A glutamate, the only charged residue on the helical face of the site, stood out on this target, a tail fiber assembly protein from Enterobacterales. A leucine and a glutamine lay about one turn further along the helix, followed by a largely nonpolar stretch, while a nearby loop presented an arginine and a serine. The binder was a nanobody (VHH). Every complex described here was a computed model, and every binding outcome a prediction drawn from such models, not a measurement.

Target sequence: MNDVYAVVDNNVVINVIIWDGISEWKPEAGNLVPLNGDAGIGWSYSDGVFTAPPPPERSHNALVAEAELQKSALLTVANNAIAPLQDAVDLEMATDDEQTLLLAWKKYRVLLNRVDTSAAPEIEWPTQPGERAS

Starting nanobody: QVQLQESGGGLVQAGGSLRLSCAVSGITSSNYNVYWYRQAPGKQRELVAIILGLNATAYADSAKGRFTISRDNTKNTVYLQMDNLKPEDTAVYYCNARWRGREYWGQGTQVTVSS

Structure prediction before any mutation:
Amino acid sequence: MNDVYAVVDNNVVINVIIWDGISEWKPEAGNLVPLNGDAGIGWSYSDGVFTAPPPPERSHNALVAEAELQKSALLTVANNAIAPLQDAVDLEMATDDEQTLLLAWKKYRVLLNRVDTSAAPEIEWPTQPGERAS
Amino acid sequence: QVQLQESGGGLVQAGGSLRLSCAVSGITSSNYNVYWYRQAPGKQRELVAIILGLNATAYADSAKGRFTISRDNTKNTVYLQMDNLKPEDTAVYYCNARWRGREYWGQGTQVTVSS
Repeated sequence: MNDVYAVVDNNVVINVIIWDGISEWKPEAGNLVPLNGDAGIGWSYSDGVFTAPPPPERSHNALVAEAELQKSALLTVANNAIAPLQDAVDLEMATDDEQTLLLAWKKYRVLLNRVDTSAAPEIEWPTQPGERAS
Repeated sequence: QVQLQESGGGLVQAGGSLRLSCAVSGITSSNYNVYWYRQAPGKQRELVAIILGLNATAYADSAKGRFTISRDNTKNTVYLQMDNLKPEDTAVYYCNARWRGREYWGQGTQVTVSS
């Protein structure tokens, strides 16, 4: 079984390698430290401990992009919920509960389509039928 | 208490595959949302994939066609299957869960793709 090593330079992991103990290899910079868990390039190493970098603050453009993906995924949820309910109504097979739920999901989808993602992170997402505020 | 633990990272050659796992404890339902982010050194964190509830997914352009997010409710675990990996995919990958108005982060798992 090959062992995994971190190459550490100035307390930062600059490379991760797999070494079999037989092949000759030396890093151009830094020192080899055995790696028995998750760690990788950009992590800190000090006193035998690997520390993941903190997630950085998200830029406004990144928040808008996230909101766009969120809206897309929520529209998929709404469409999937609506389709069978609409079929039941179209076939005159819908129960009263199904008709009520269909209207609630359609209202949700209307509100969701109106969400302005450029206002991220200050977005008021509509509440799904049957959901409590998240 | 809610905790997220990523695993499955490592070193892989370009063209290879990895499956990341995000084990969620402290939430006993499937009504939370999970986001996979990644961050390369010197770059801001970017969203890679979303799964809302059981199966409503979305992907960043950089991930479409190569990455698949999925959920196993019996294990309360969300997966990110990463295929045809490229050196540009090298990053620390983080899972993020959003549930009942709160946001939770894992510690991250390193993915390194060598040429």

Residues were numbered sequentially along each chain, not by an antibody scheme. Each trial made substitutions in the best design so far, called the reference, and was compared with it.

## Trial 1: Y35A

The binder's Tyr35, in CDR1, lay against the target's Gln70 and hydrogen-bonded to it. Y35A cut this side chain back to a methyl group. Predicted affinity fell, and the model could no longer place the binder with confidence. Alanine offers neither a broad ring nor a hydroxyl, so both parts of the interaction were probably lost.

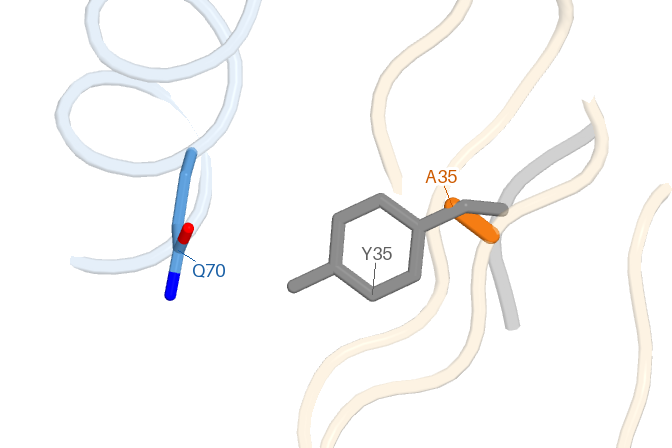
Y35A beside the target's Gln70, with the old side chain in gray, the new one in orange and target residues in blue. Here and below, any dashes link polar atoms that lie close in one sampled model; the text follows the consensus of the predictions, so the two can differ.

## Trial 2: Y35Q

Y35Q exchanged the same tyrosine, the partner of the target's Gln70, for a polar amide. The result was a fall in predicted affinity, with no reliable binding pose. Glutamine can form hydrogen bonds, but it is shorter and more flexible than tyrosine. Polarity alone was apparently no substitute for the ring.

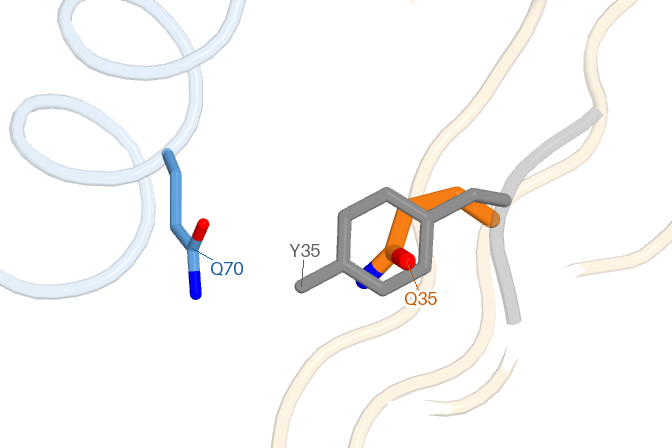
Y35Q shown with the target's Gln70.

## Trial 3: A56S

In CDR2, the binder's Ala56 rested on the target's Val77. A56S added a hydroxyl to it, and predicted affinity fell. The placement of the binder became uncertain. A hydroxyl pressed against valine would give up water without gaining a hydrogen bond in return, a plausible cost on this nonpolar stretch.

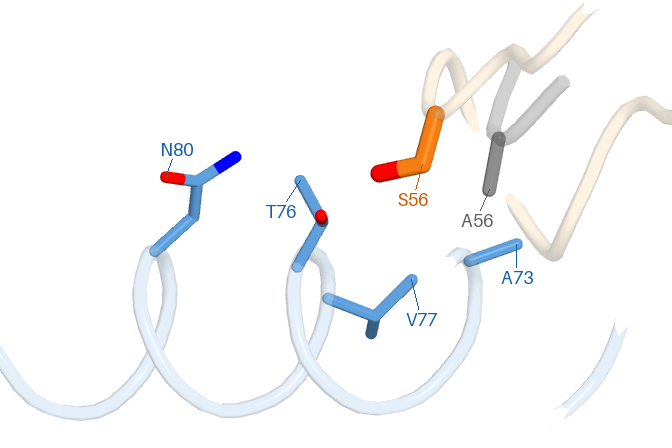
A56S with the target's Ala73, Thr76, Val77 and Asn80.

## Trial 4: Y35L

Y35L put a branched hydrocarbon in place of the binder tyrosine that packed and hydrogen-bonded against the target's Gln70. Predicted affinity dropped, and no trustworthy pose emerged. Leucine keeps hydrophobic bulk but is not flat and cannot bond to an amide, which suggested that bulk alone was also insufficient.

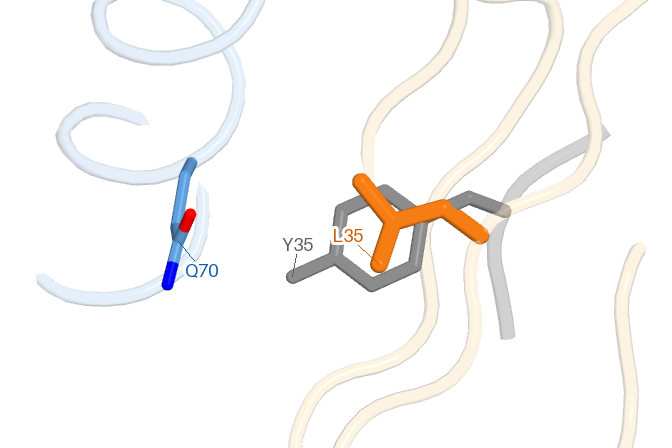
Y35L next to the target's Gln70.

## Trial 5: N31I and T57I

Two polar binder residues became isoleucine. N31I replaced a CDR1 asparagine with no steady target contact, and T57I a CDR2 threonine that only grazed the target's Ala73. Together they lowered predicted affinity, leaving the pose unresolved. The old contacts did not explain this, and neither substitution could be blamed separately.

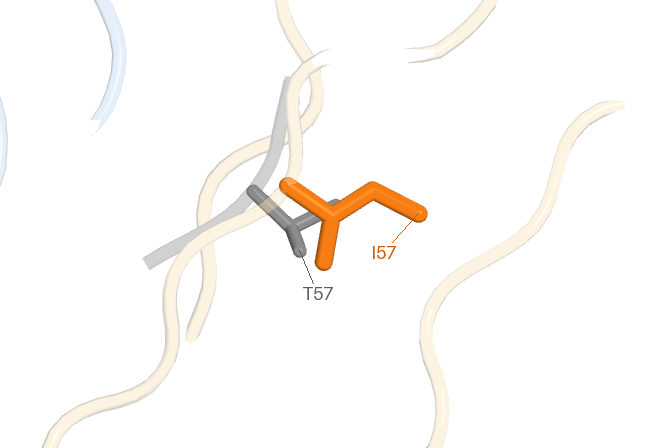
T57I, with no target residue near enough to be drawn.

## Trial 6: R100Y and E103W

R100Y and E103W introduced aromatic residues into the binder's CDR3. Arg100 had no stable partner on the target, whereas Glu103 formed a salt bridge with the target's Arg58. Predicted affinity stayed about level, and the reference was kept.

Neither new ring found a lasting contact. The salt bridge disappeared, as did a hydrogen bond from the binder's Tyr37 to the target's Glu66. These links may have contributed little, since water competes well for exposed polar groups, although the paired substitutions could have hidden offsetting effects.

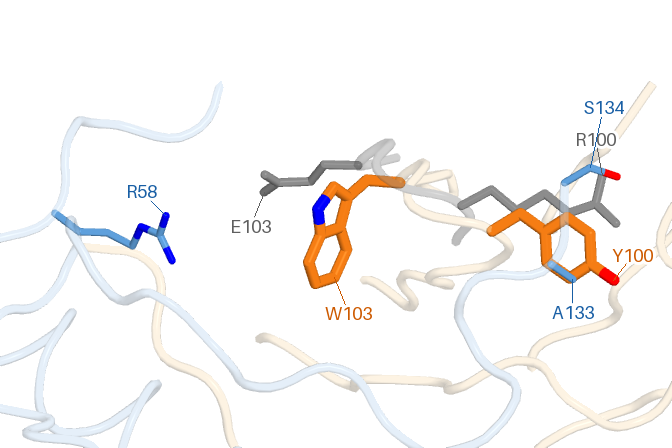
E103W and R100Y with the target's Arg58, Ala133 and Ser134.

## Trial 7: R100S

R100S shortened the binder's Arg100, which made no regular contact with the target, and removed its charge. There was essentially no change in predicted affinity, so the substitution was not adopted. Serine did not engage the target either, consistent with a position that contributed little to the interface.

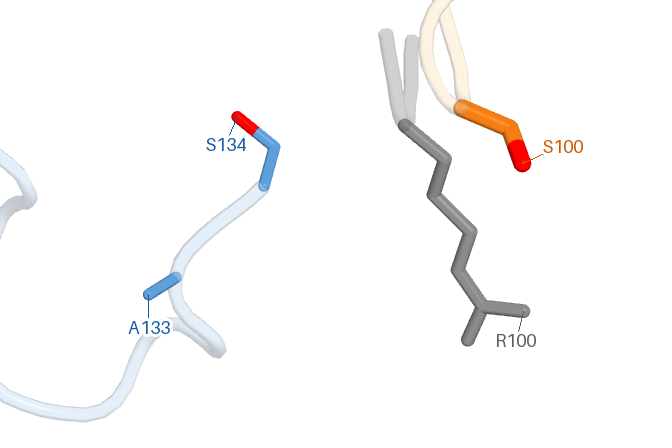
R100S with the target's Ala133 and Ser134.

## Trial 8: I50V

The binder's Ile50, in CDR2, packed against the target's Leu69. I50V trimmed it by one carbon. Predicted affinity fell, and the model did not settle on a dependable pose. Nonpolar packing relies on a close fit, so even this small deletion may have left a gap beside the leucine.

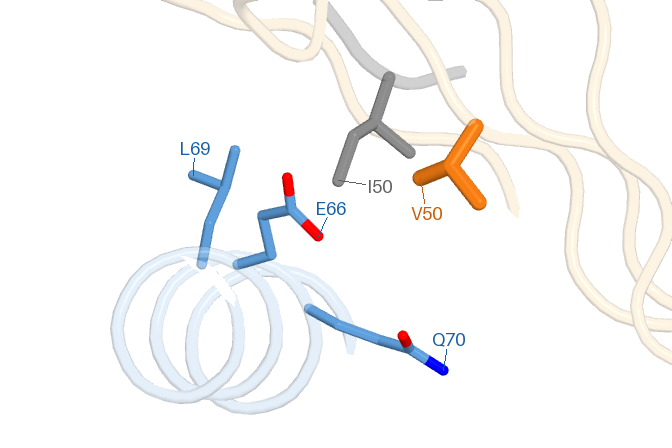
I50V with the target's Glu66, Leu69 and Gln70.

## Trial 9: Y35R

Y35R placed a long, positively charged side chain where the binder's tyrosine had met the target's Gln70. A fall in predicted affinity followed, without a credible pose. Arginine might in principle have reached the target's nearby Glu66, but like the other replacements it lacked tyrosine's rigid ring and hydroxyl, the likely requirement here.

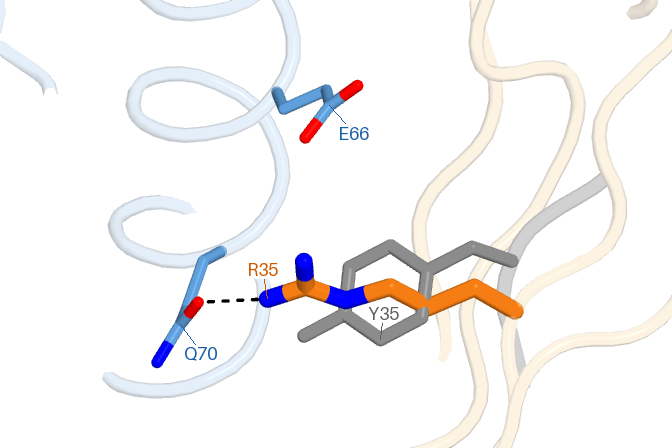
Y35R with the target's Glu66 and Gln70.

## Trial 10: L54P

L54P put proline in place of the binder's Leu54, a CDR2 residue with no steady target contact. Predicted affinity rose, and this variant became the reference.

Pro54 made no steady contact either. Elsewhere, packing was lost between the binder's Leu11 and the target's Ile18, and between the binder's Arg45 and the target's Arg58. The contacts gave no clear explanation for the gain. Proline restricts the backbone, so it may have steadied the loop carrying Leu52 and Ala56, both of which touched the helix.

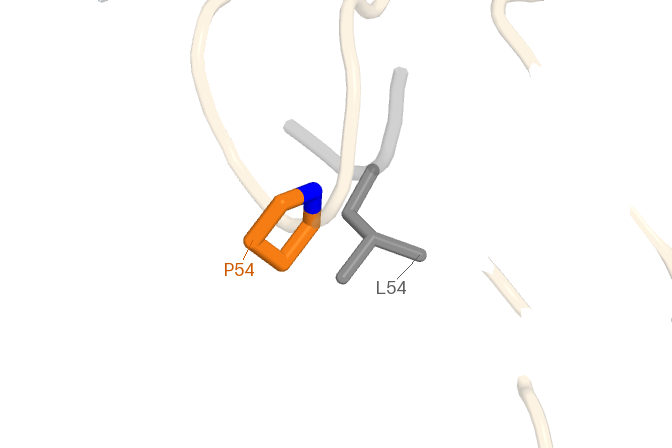
L54P, with no target residue close enough to appear.

## Trial 11: T57I and R100K

T57I and R100K were made in the binder now carrying Pro54, where neither Thr57 nor Arg100 consistently touched the target. Predicted affinity fell sharply, and the pose became unreliable. Because position 100 had tolerated serine and T57I had appeared in an earlier unfavorable pair, suspicion leaned toward the isoleucine, though it was never tested alone.

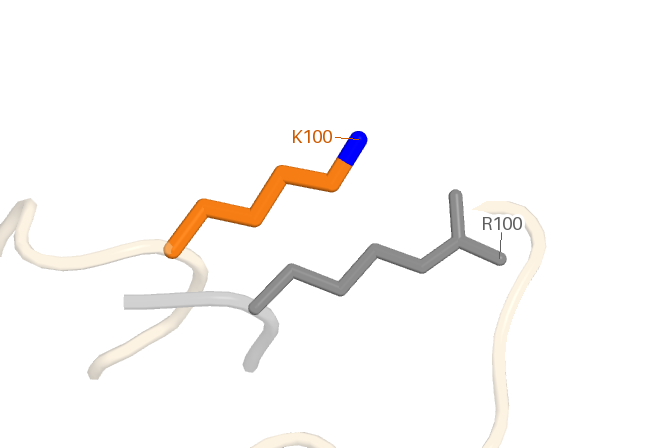
R100K, with no target residue within drawing range.

## Trial 12: Y35R and Y59R

Y35R and Y59R turned two binder tyrosines into arginines. Tyr35 still packed and hydrogen-bonded against the target's Gln70, while Tyr59, in CDR2, just brushed the target's Leu69. The fall in predicted affinity was large, and no convincing pose was found. Y35R had been unfavorable alone and probably contributed, but the share due to Y59R remained unknown.

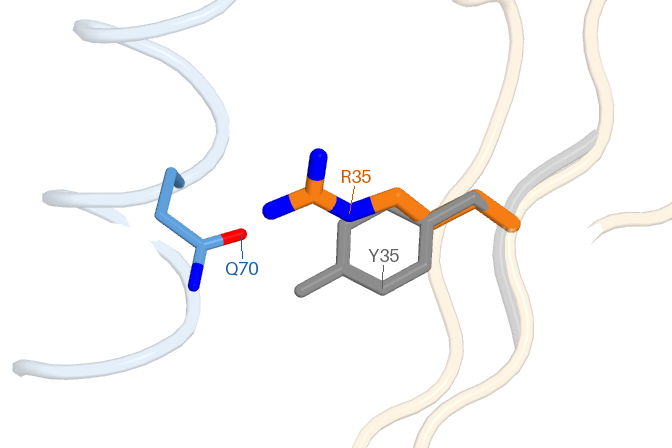
Y35R and the target's Gln70, with the variant laid onto the earlier design's pose.

## Trial 13: Y35L

Y35L was repeated in the Pro54 reference, again replacing the binder's ring and hydroxyl at the target's Gln70. Predicted affinity fell steeply, and the model could not position the binder reliably. Whatever the proline contributed, it evidently did not relieve the dependence on tyrosine.

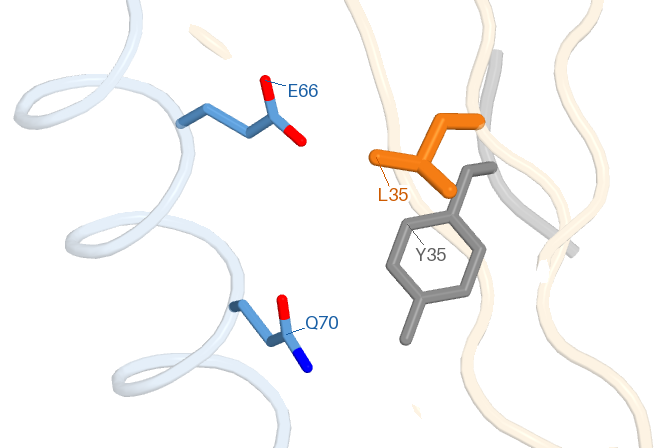
Y35L with the target's Glu66 and Gln70.

## Trial 14: P54I and T57V

P54I and T57V gave the binder's CDR2 two branched, nonpolar residues at positions with no steady target contact. Predicted affinity declined. Neither new side chain engaged the target, although the binder's Gln39 picked up packing against the target's Pro56. Losing the proline's constraint or the threonine's hydroxyl could have altered the loop, but this trial could not separate the two.

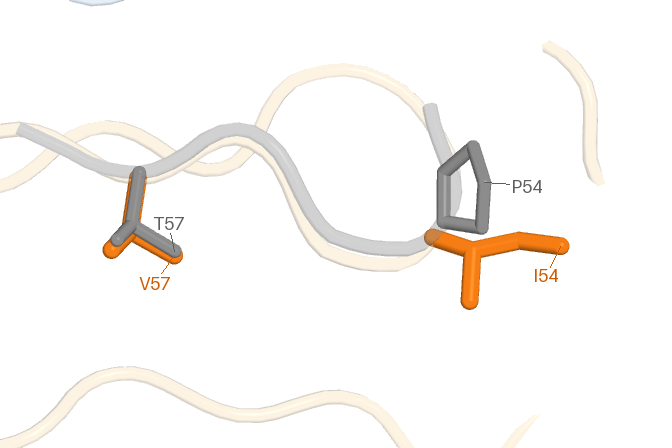
T57V and P54I, with no target residue near enough to show.

## Trial 15: T28S and N33D

In the binder's CDR1, T28S removed a methyl group and N33D introduced a negative charge. Neither original residue had a persistent target contact. With this pair predicted affinity rose, and both substitutions joined Pro54 in the new reference.

Ser28 and Asp33 also lacked steady contacts in this model, so direct interactions did not account for the rise. Longer-range electrostatics or a change in loop shape was possible, and neither substitution could be credited alone.

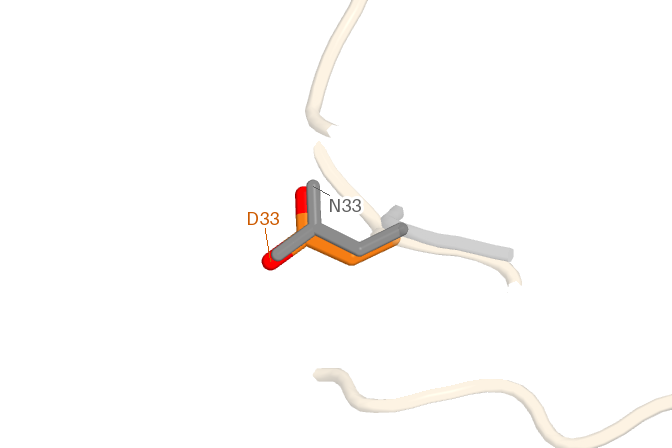
N33D, with no target residue close enough to be drawn.

## Trial 16: L52M

The binder's Leu52, in CDR2, lay against the target's Ala73, Leu74 and Val77. L52M replaced it with a longer, unbranched nonpolar side chain. Predicted affinity rose, and the substitution was kept.

Met52 touched the same residues, but the pose shifted. The binder's Tyr37 gained packing and a hydrogen bond with the target's Glu66, contacts it had also made in the starting design, and the binder's Ile50 now reached the target's Gln70. Methionine's flexibility may have let the binder settle more closely along the helix.

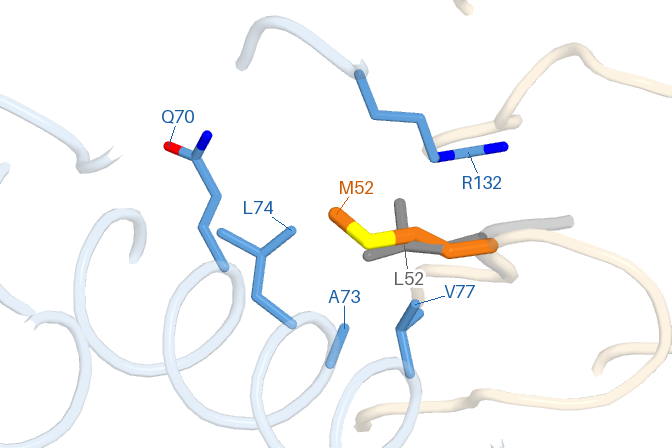
L52M with the target's Gln70, Ala73, Leu74, Val77 and Arg132, the old binder laid onto the new pose.

## The final design

The best design carried T28S, N33D, L52M and L54P. Its predicted affinity was far above that of the starting nanobody, although the modeled interface was only moderately confident.

Final sequence: QVQLQESGGGLVQAGGSLRLSCAVSGISSSNYDVYWYRQAPGKQRELVAIIMGPNATAYADSAKGRFTISRDNTKNTVYLQMDNLKPEDTAVYYCNARWRGREYWGQGTQVTVSS

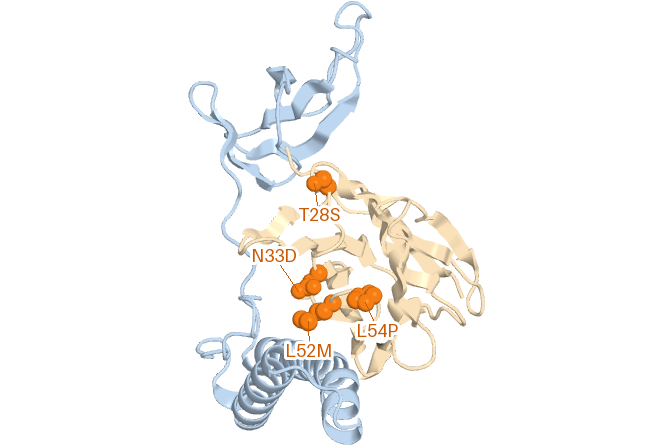
The whole final complex, with the target in pale blue, the binder in pale orange and side chains that differ from the start as orange spheres.

## What the target wanted from a binder

The predictions favored close, nonpolar packing along the target helix from Leu69 to Val77. The binder supplied it with isoleucine at 50, flexible methionine at 52 and a small alanine at 56, supported by Leu47 and Ala58. Against the target's Gln70, they favored tyrosine at binder position 35 over every replacement tried, probably for its combination of ring and hydroxyl.

Polar contacts framed this patch in the final model. The target's Glu66 paired with the binder's Tyr37 and Arg98, its Ser59 with the binder's Gln44, and its Arg132 with the binder's Asp33, though none of these pairings was tested in isolation. Proline was favored at binder position 54 without touching the target, while changes tried in CDR3 brought no gain.

The predictions argued against replacing the binder's Tyr35, shortening Ile50 or adding a hydroxyl at 56. Less certainly, since it was only tried alongside other substitutions, they also discouraged a branched hydrocarbon in place of Thr57.